Substitutions in a minibinder directed at an actinomycete protein

The target was a pyridoxamine 5'-phosphate oxidase N-terminal domain-containing protein from Actinomycetes.

Target sequence: MDSLLPLADSRFVSLTTFRRSGEPVSTPVWVGRAGAALVVLTPAGSGKVTRLRSDPRVQIRPCGRFGKVADGVEPVDGTAELREAPADVDGARTVIRRTYPLESRIVLGIERLVERLRRRPRTERLALLIT

Starting sequence of the 70-residue minibinder: NENLEYYISVIFMLKKLAKMIKKGKKLKEAEKLYEKVAKHFYAVYGGEPFDPNENEKEWKDLKKEFKKLI

Modelled complex:
């Protein structure tokens, strides 16, 4: 518990979720803090959402932009709750934007460029609350 | 910092490729690379990365492919 919240000070964390087989899948994510929980914003159609619907357990480590974890870093165990309600997603978005003010604006610009040129609808996101 | 350089590079590559696509220059190659760059960006931002070492190698390869295409 106490080791979970300081992870919000990392630029990226490696979020590990599990396939039904038990196979771990790790992805780098931005992370923020909302009270006693970590907050992650992730696309609704992502594999991590599917895995979390089946198995809510997670492991978390600090990492670099591409997900690389330093040797000897032990995971912190947690449980992820999916939040789909618009108010919860908007709250998580606010936390993430506050945590990554410049980067958020750039990433949103890239997303709009990709979505506009591909004539895709906006990517829906879900919030993960990790305790 | 390295994170900012990555995002700026992605923006530059996507804008250049979009311009090529609109003009019809090397259309098939430009469309394919555009999708690869966009997919890599989404993996970094919370998508589905593969192996961390492969993610870094893939980025280097994408930059090489981009330089050859333009």
């Amino acid at each position: 518990m106490d080791s979970l919240l300081p992870l919000a000070d990392s630029r990226f964390v490696s979020l590990t979720t599990f396939r039904r087989s038990g196979e771990p899948v790790s992805t780098p994510v931005w992370v923020g803090r909302a009270g006693a929980a970590l907050v992650v914003l992730t696309p609704a159609g992502s594999g991590k959402v599917t895995r979390l619907r089946s198995d809510p357990r997670v492991q978390i480590r600090p990492c670099g932009r591409f997900g690389k974890v330093a040797d000897g870093v032990e995971p912190v165990d947690g449980t992820a709750e999916l939040r789909e309600a618009p108010a919860d997603v908007d709250g998580a978005r606010t936390v993430i934007r506050r945590t990554y003010p410049l980067e958020s604006r750039i990433v949103l610009g890239i997303e709009r460029l990709v979505e506009r040129l591909r004539r895709r609808p906006r990517t829906e996101r879900l919030a993960l609350l990790i305790t | 910092n390295e994170n900012l350089e990555y995002y700026i590079s992605v923006i530059f590559m996507l804008k250049k490729l979009a311009k090529m696509i609109k003009k019809g220059k090397k259309l098939k190659e430009a469309e394919k690379l555009y999708e690869k760059v966009a997919k890599h960006f989404y993996a970094v931002y919370g998508g589905e990365p593969f192996d961390p070492n492969e993610n870094e190698k893939e980025w280097k390869d994408l930059k090489k492919e981009f330089k050859k295409l333009i």

All structures were predicted, and the binding outcomes were computed from them rather than measured.

The first design carried Y34->F in the binder's second helix, where the tyrosine lay against target V114, L117 and R118 and hydrogen-bonded to the L113 backbone. Relative to the starting design, the variant was predicted to bind far better, and it became the running best. The phenylalanine touched all four residues, and binder L4, Y7 and I11 gained contacts. This largely nonpolar stretch of target helix seemed to prefer a ring without a hydroxyl.

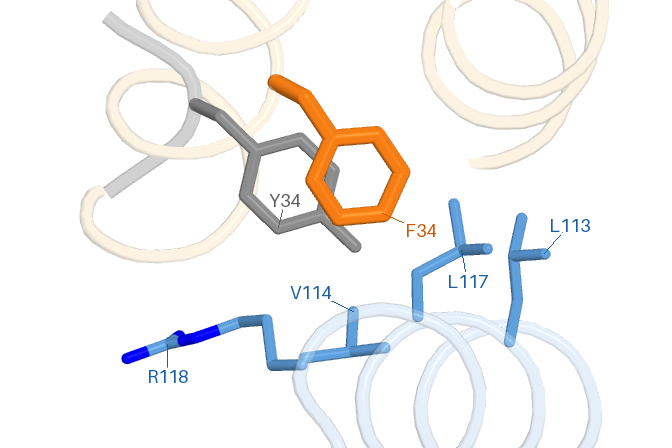
Y34->F beside target L113, V114, L117 and R118, with the old side chain gray, the new one orange and target residues blue. Each close-up shows one of several predicted models, with close polar atoms joined by dashes; the text counts only contacts that most of the models share.

The next design paired A38->G and V44->Y in the second helix, at residues touching target V114 and F66, respectively. Their predicted effect was to reduce binding greatly. No reliable bound arrangement emerged. Glycine may have loosened the helix, or tyrosine crowded the target loop, but the effects could not be separated.

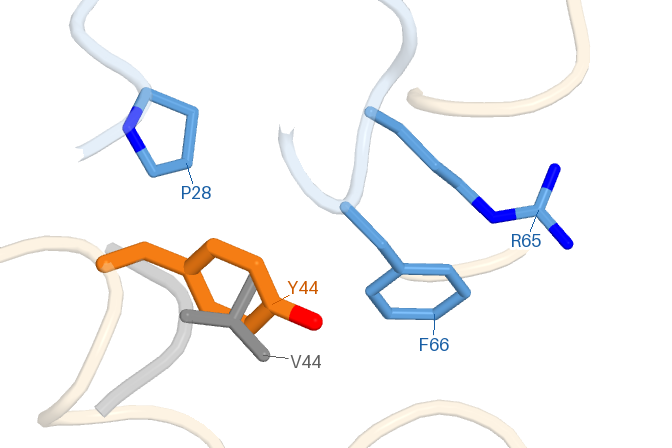
V44->Y laid onto the earlier design's pose, with target P28, R65 and F66.

E48->W replaced a binder loop glutamate that touched target G47, hydrogen-bonded to the K48 backbone and formed a salt bridge with R51. The substitution was predicted to be detrimental to binding. Tryptophan only grazed target T27 and S46, which probably did not repay the lost polar interactions.

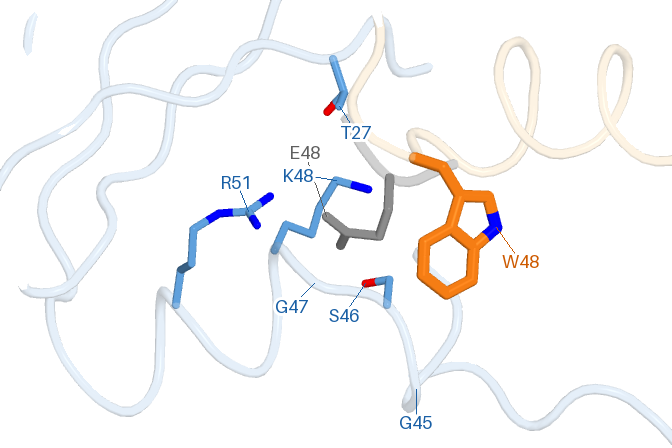
E48->W with target T27, G45, S46, G47, K48 and R51.

I11->V shortened a first-helix side chain resting on target I106, G109 and I110. The variant was expected to leave the binder less able to bind. Valine reached only I110, suggesting that this hydrophobic patch needed a longer side chain.

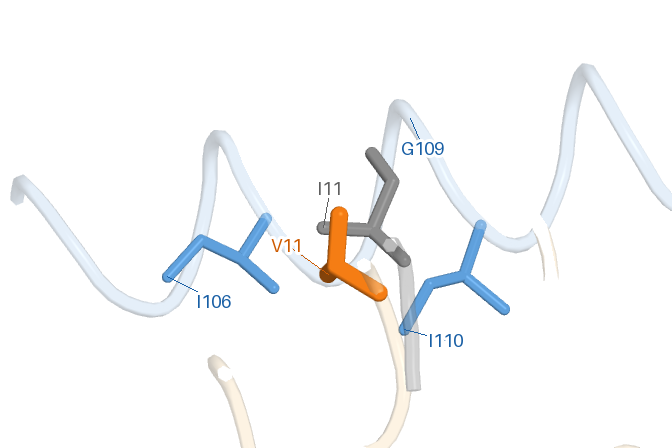
I11->V with target I106, G109 and I110.

F34->G and E35->D together altered the ring lying on target L113, V114, L117 and R118 and the glutamate salt-bridged to R118. The binder then showed a large loss in computed affinity and could not be placed on the target with confidence. Removal of the ring was a plausible cause, although this design alone could not establish it.

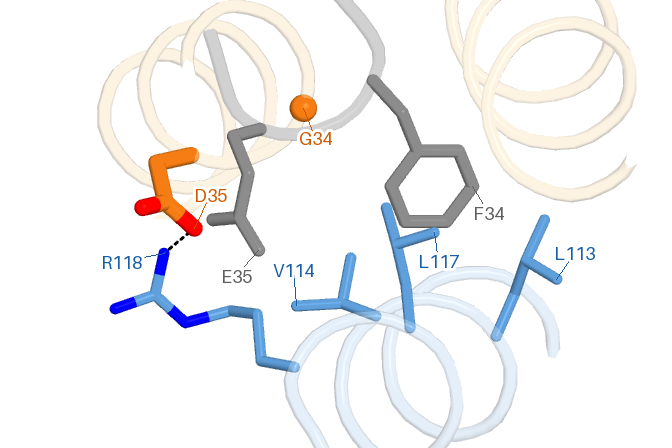
F34->G and E35->D with target L113, V114, L117 and R118.

H40->Y and E48->Q changed a second-helix histidine touching target F66 and the loop glutamate engaging target G47, K48 and R51. Relative to the running best, this design was expected to bind far worse. The complex was too uncertain to interpret. Glutamine lacked the charge to pair with R51 and tyrosine added bulk near F66, so either could have contributed.

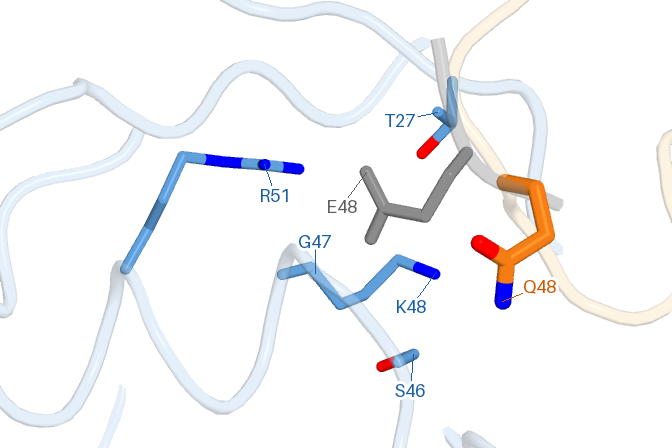
E48->Q with target T27, S46, G47, K48 and R51.

I11->V was then combined with A38->Y. The isoleucine had covered target I106, G109 and I110, and the alanine had met V114. In the prediction, the pair reduced binding sharply. Valine again reached only I110, while tyrosine touched I110 and V114, and binder L4, E35 and Y42 lost contacts. Since valine alone had cost less, the tyrosine probably added to the damage by crowding a close approach between helices.

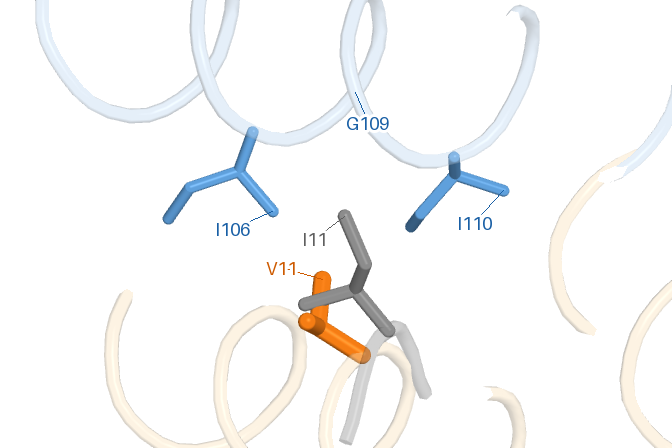
I11->V in the paired design, with target I106, G109 and I110.

F34->W enlarged the ring facing target L113, V114, L117 and R118. Applied to this binder, it was predicted to be highly detrimental. Tryptophan no longer touched L113, and binder A38 lost contact with V114. Despite some new contacts elsewhere, the indole appeared too large for a site that suited phenylalanine.

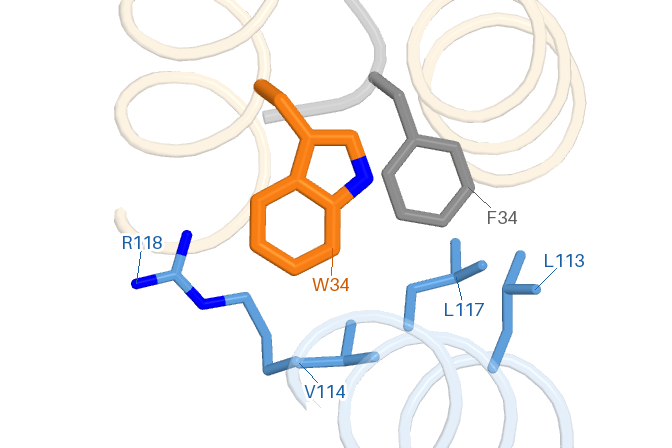
F34->W with target L113, V114, L117 and R118.

Y42->W exchanged a second-helix aromatic residue lying against target E111 and V114. The variant was expected to leave the binder about as able to bind, and it was not carried forward. Tryptophan kept only the E111 contact, while binder N3 and E56 gained interactions with target R65, which may have offset the losses.

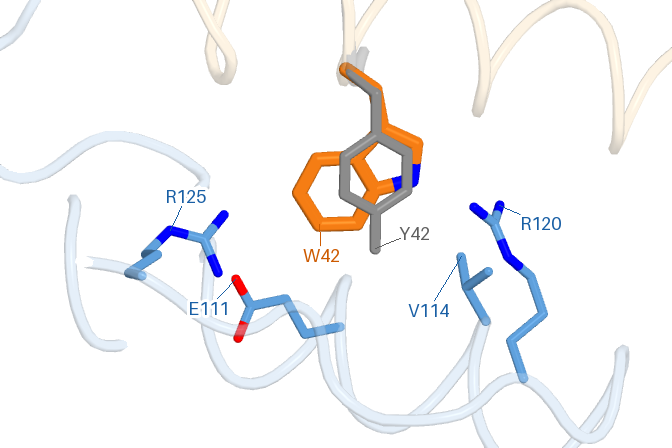
Y42->W with target E111, V114, R120 and R125.

A18->L enlarged a first-helix residue that only brushed target L113 and L117. Afterwards, the binder showed a loss in predicted affinity. Leucine settled against L117, and binder I11 and K15 reached L113, so the contacts did not explain the decline.

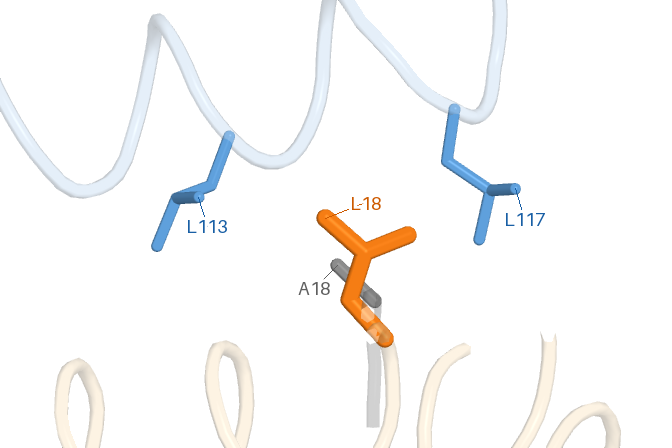
A18->L with target L113 and L117.

A18->I put a beta-branched side chain in place of the same alanine, at the fringe of target L113 and L117. Relative to the running best, it was predicted to bind far worse. Isoleucine contacted both leucines, but binder E48 lost its hold on target G47 and K48. Bulk at position 18 may have shifted the binder, with beta branching harder still to accommodate in the helix.

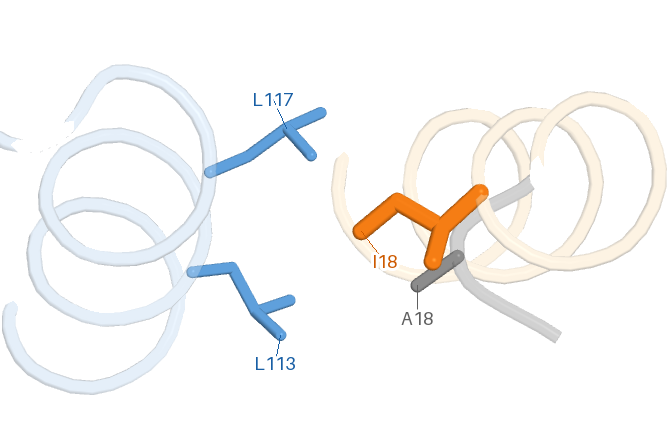
A18->I with target L113 and L117.

Y7->L replaced a first-helix tyrosine that hydrogen-bonded to target W30 and lay against W30, E103, I106 and V107. Its modelled effect was to boost binding, and it joined F34 in the running best. Leucine gave up W30 but kept the other partners, while contacts elsewhere were both gained and lost. A compact aliphatic side chain apparently fitted the target helix well enough to make the hydrogen bond dispensable.

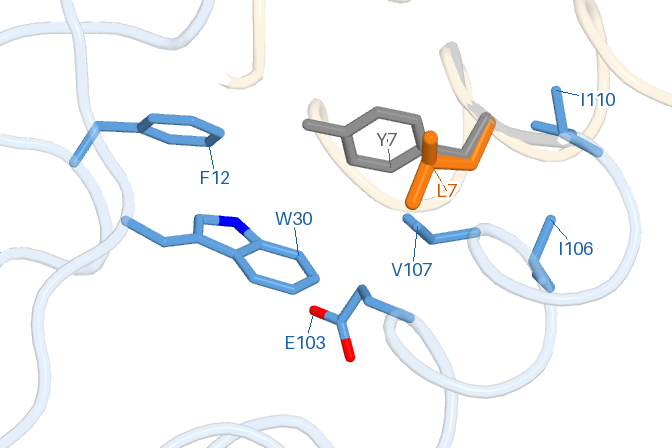
Y7->L with target F12, W30, E103, I106, V107 and I110.

Y6->F and I21->L were made together in the first helix, where the tyrosine touched target R65 and F66 and the isoleucine scarcely reached L117. The pair was predicted to be detrimental to binding. Phenylalanine retained only R65, leucine made no consistent contact, and binder H40 lost target F66. Poorer enclosure of F66 was a likely reason, though neither substitution was tested alone.

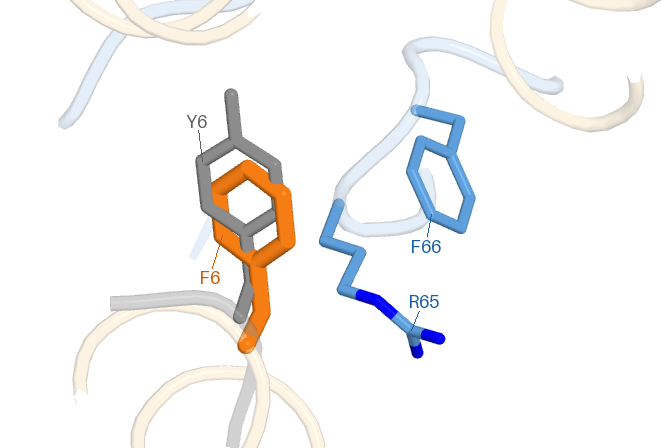
Y6->F with target R65 and F66.

G46->F added a ring at the end of the second helix, where glycine made glancing contact with target T42, P43, S46 and K48. The variant was expected to leave the binder far less able to bind. No dependable complex was obtained, perhaps because there was no room for a large side chain.

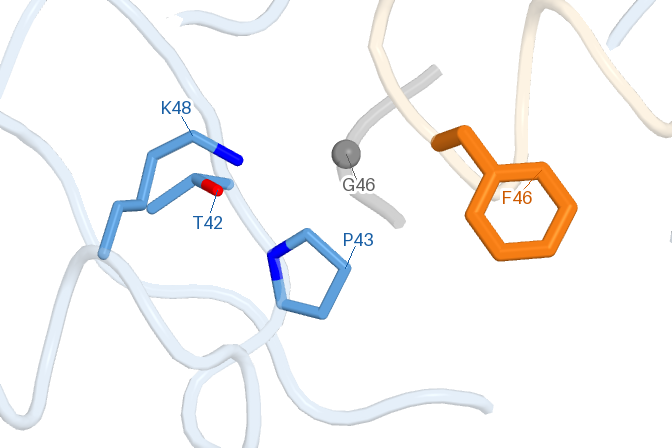
G46->F laid onto the earlier design's pose, with target T42, P43 and K48.

G47->L changed the adjacent glycine in the binder's loop, which lightly touched target T27 and K48. The binder then showed a large loss in computed affinity. Its placement was again uncertain, and the turn may have depended on the small size or backbone freedom of glycine.

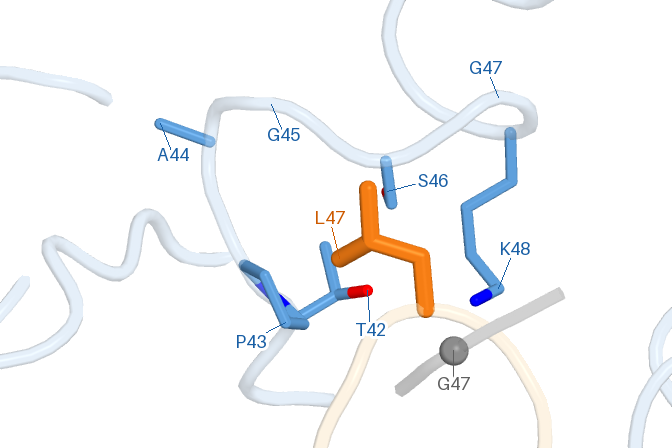
Binder G47->L laid onto the earlier design's pose, with target T42, P43, A44, G45, S46, G47 and K48.

I11->F was paired with N55->K in the third helix. The isoleucine lay on target I106, G109 and I110, while the asparagine touched target F66 and hydrogen-bonded to its backbone. Relative to the running best, this design was predicted to bind better, and both substitutions were kept. Phenylalanine retained the isoleucine's partners, whereas lysine lost the hydrogen bond and only skimmed F66. The ring may have filled the space over G109 more fully, consistent with the loss on shortening to valine, but its contribution was not isolated.

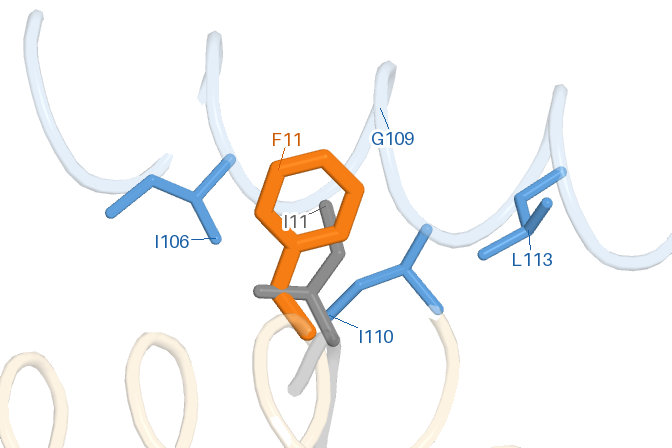
I11->F with target I106, G109, I110 and L113.

E35->D, now made alone, shortened the second-helix acid that formed a salt bridge with target R118. Its predicted effect was to boost binding, and it was retained. The salt bridge persisted, so the contacts offered no clear explanation, although a shorter side chain may have lost less freedom on pairing. The result also pointed to glycine as the likelier liability in the earlier F34->G and E35->D design.

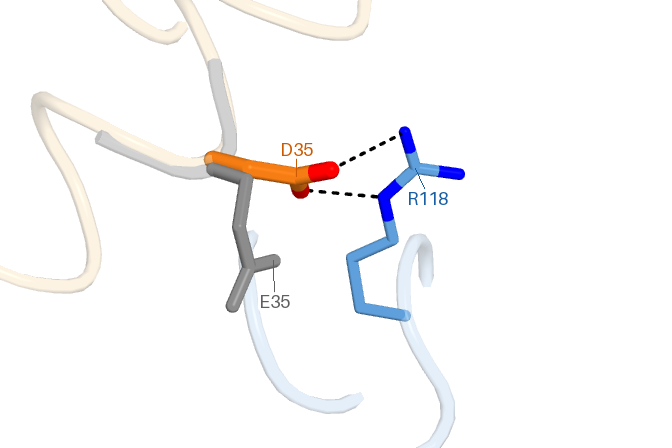
E35->D with target R118.

This design was the best overall, carrying Y7->L, I11->F, Y34->F, E35->D and N55->K. It had a confidently modelled interface and was predicted to bind far better than the starting design.

Final sequence: NENLEYLISVFFMLKKLAKMIKKGKKLKEAEKLFDKVAKHFYAVYGGEPFDPNEKEKEWKDLKKEFKKLI

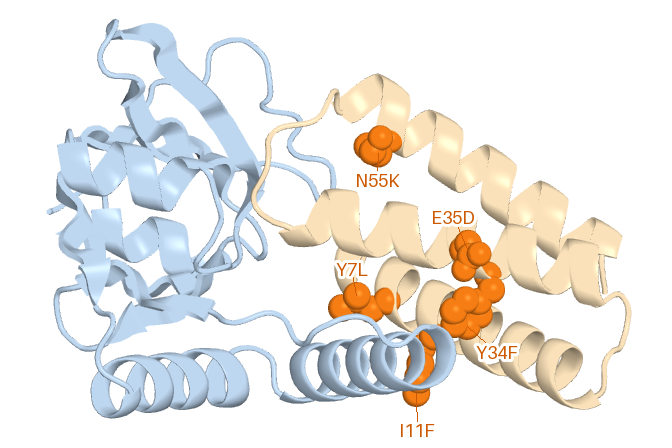
The final complex, with the target pale blue, the binder pale orange and side chains that differ from the start as orange spheres.

Taken together, the predictions favored a closely fitted nonpolar face against the target helix spanning I106 to L117. On the binder, this meant leucine at position 7, phenylalanine rather than tyrosine or tryptophan at 34, and a hydrophobic residue larger than valine at 11, where phenylalanine was tested only alongside K55. Position 42 tolerated either tyrosine or tryptophan. Acids were favored at the margins, with aspartate at 35 facing target R118 and glutamate at 48 near target S46 and G47. Target F66 was enclosed by a group of binder residues including Y6, H40, V44, F50 and W59, and designs that altered Y6, H40 or V44 fared worse, though always with a second substitution. The predictions disfavored bulk in place of binder A18, G46, G47 and probably A38, even where a larger side chain added contacts.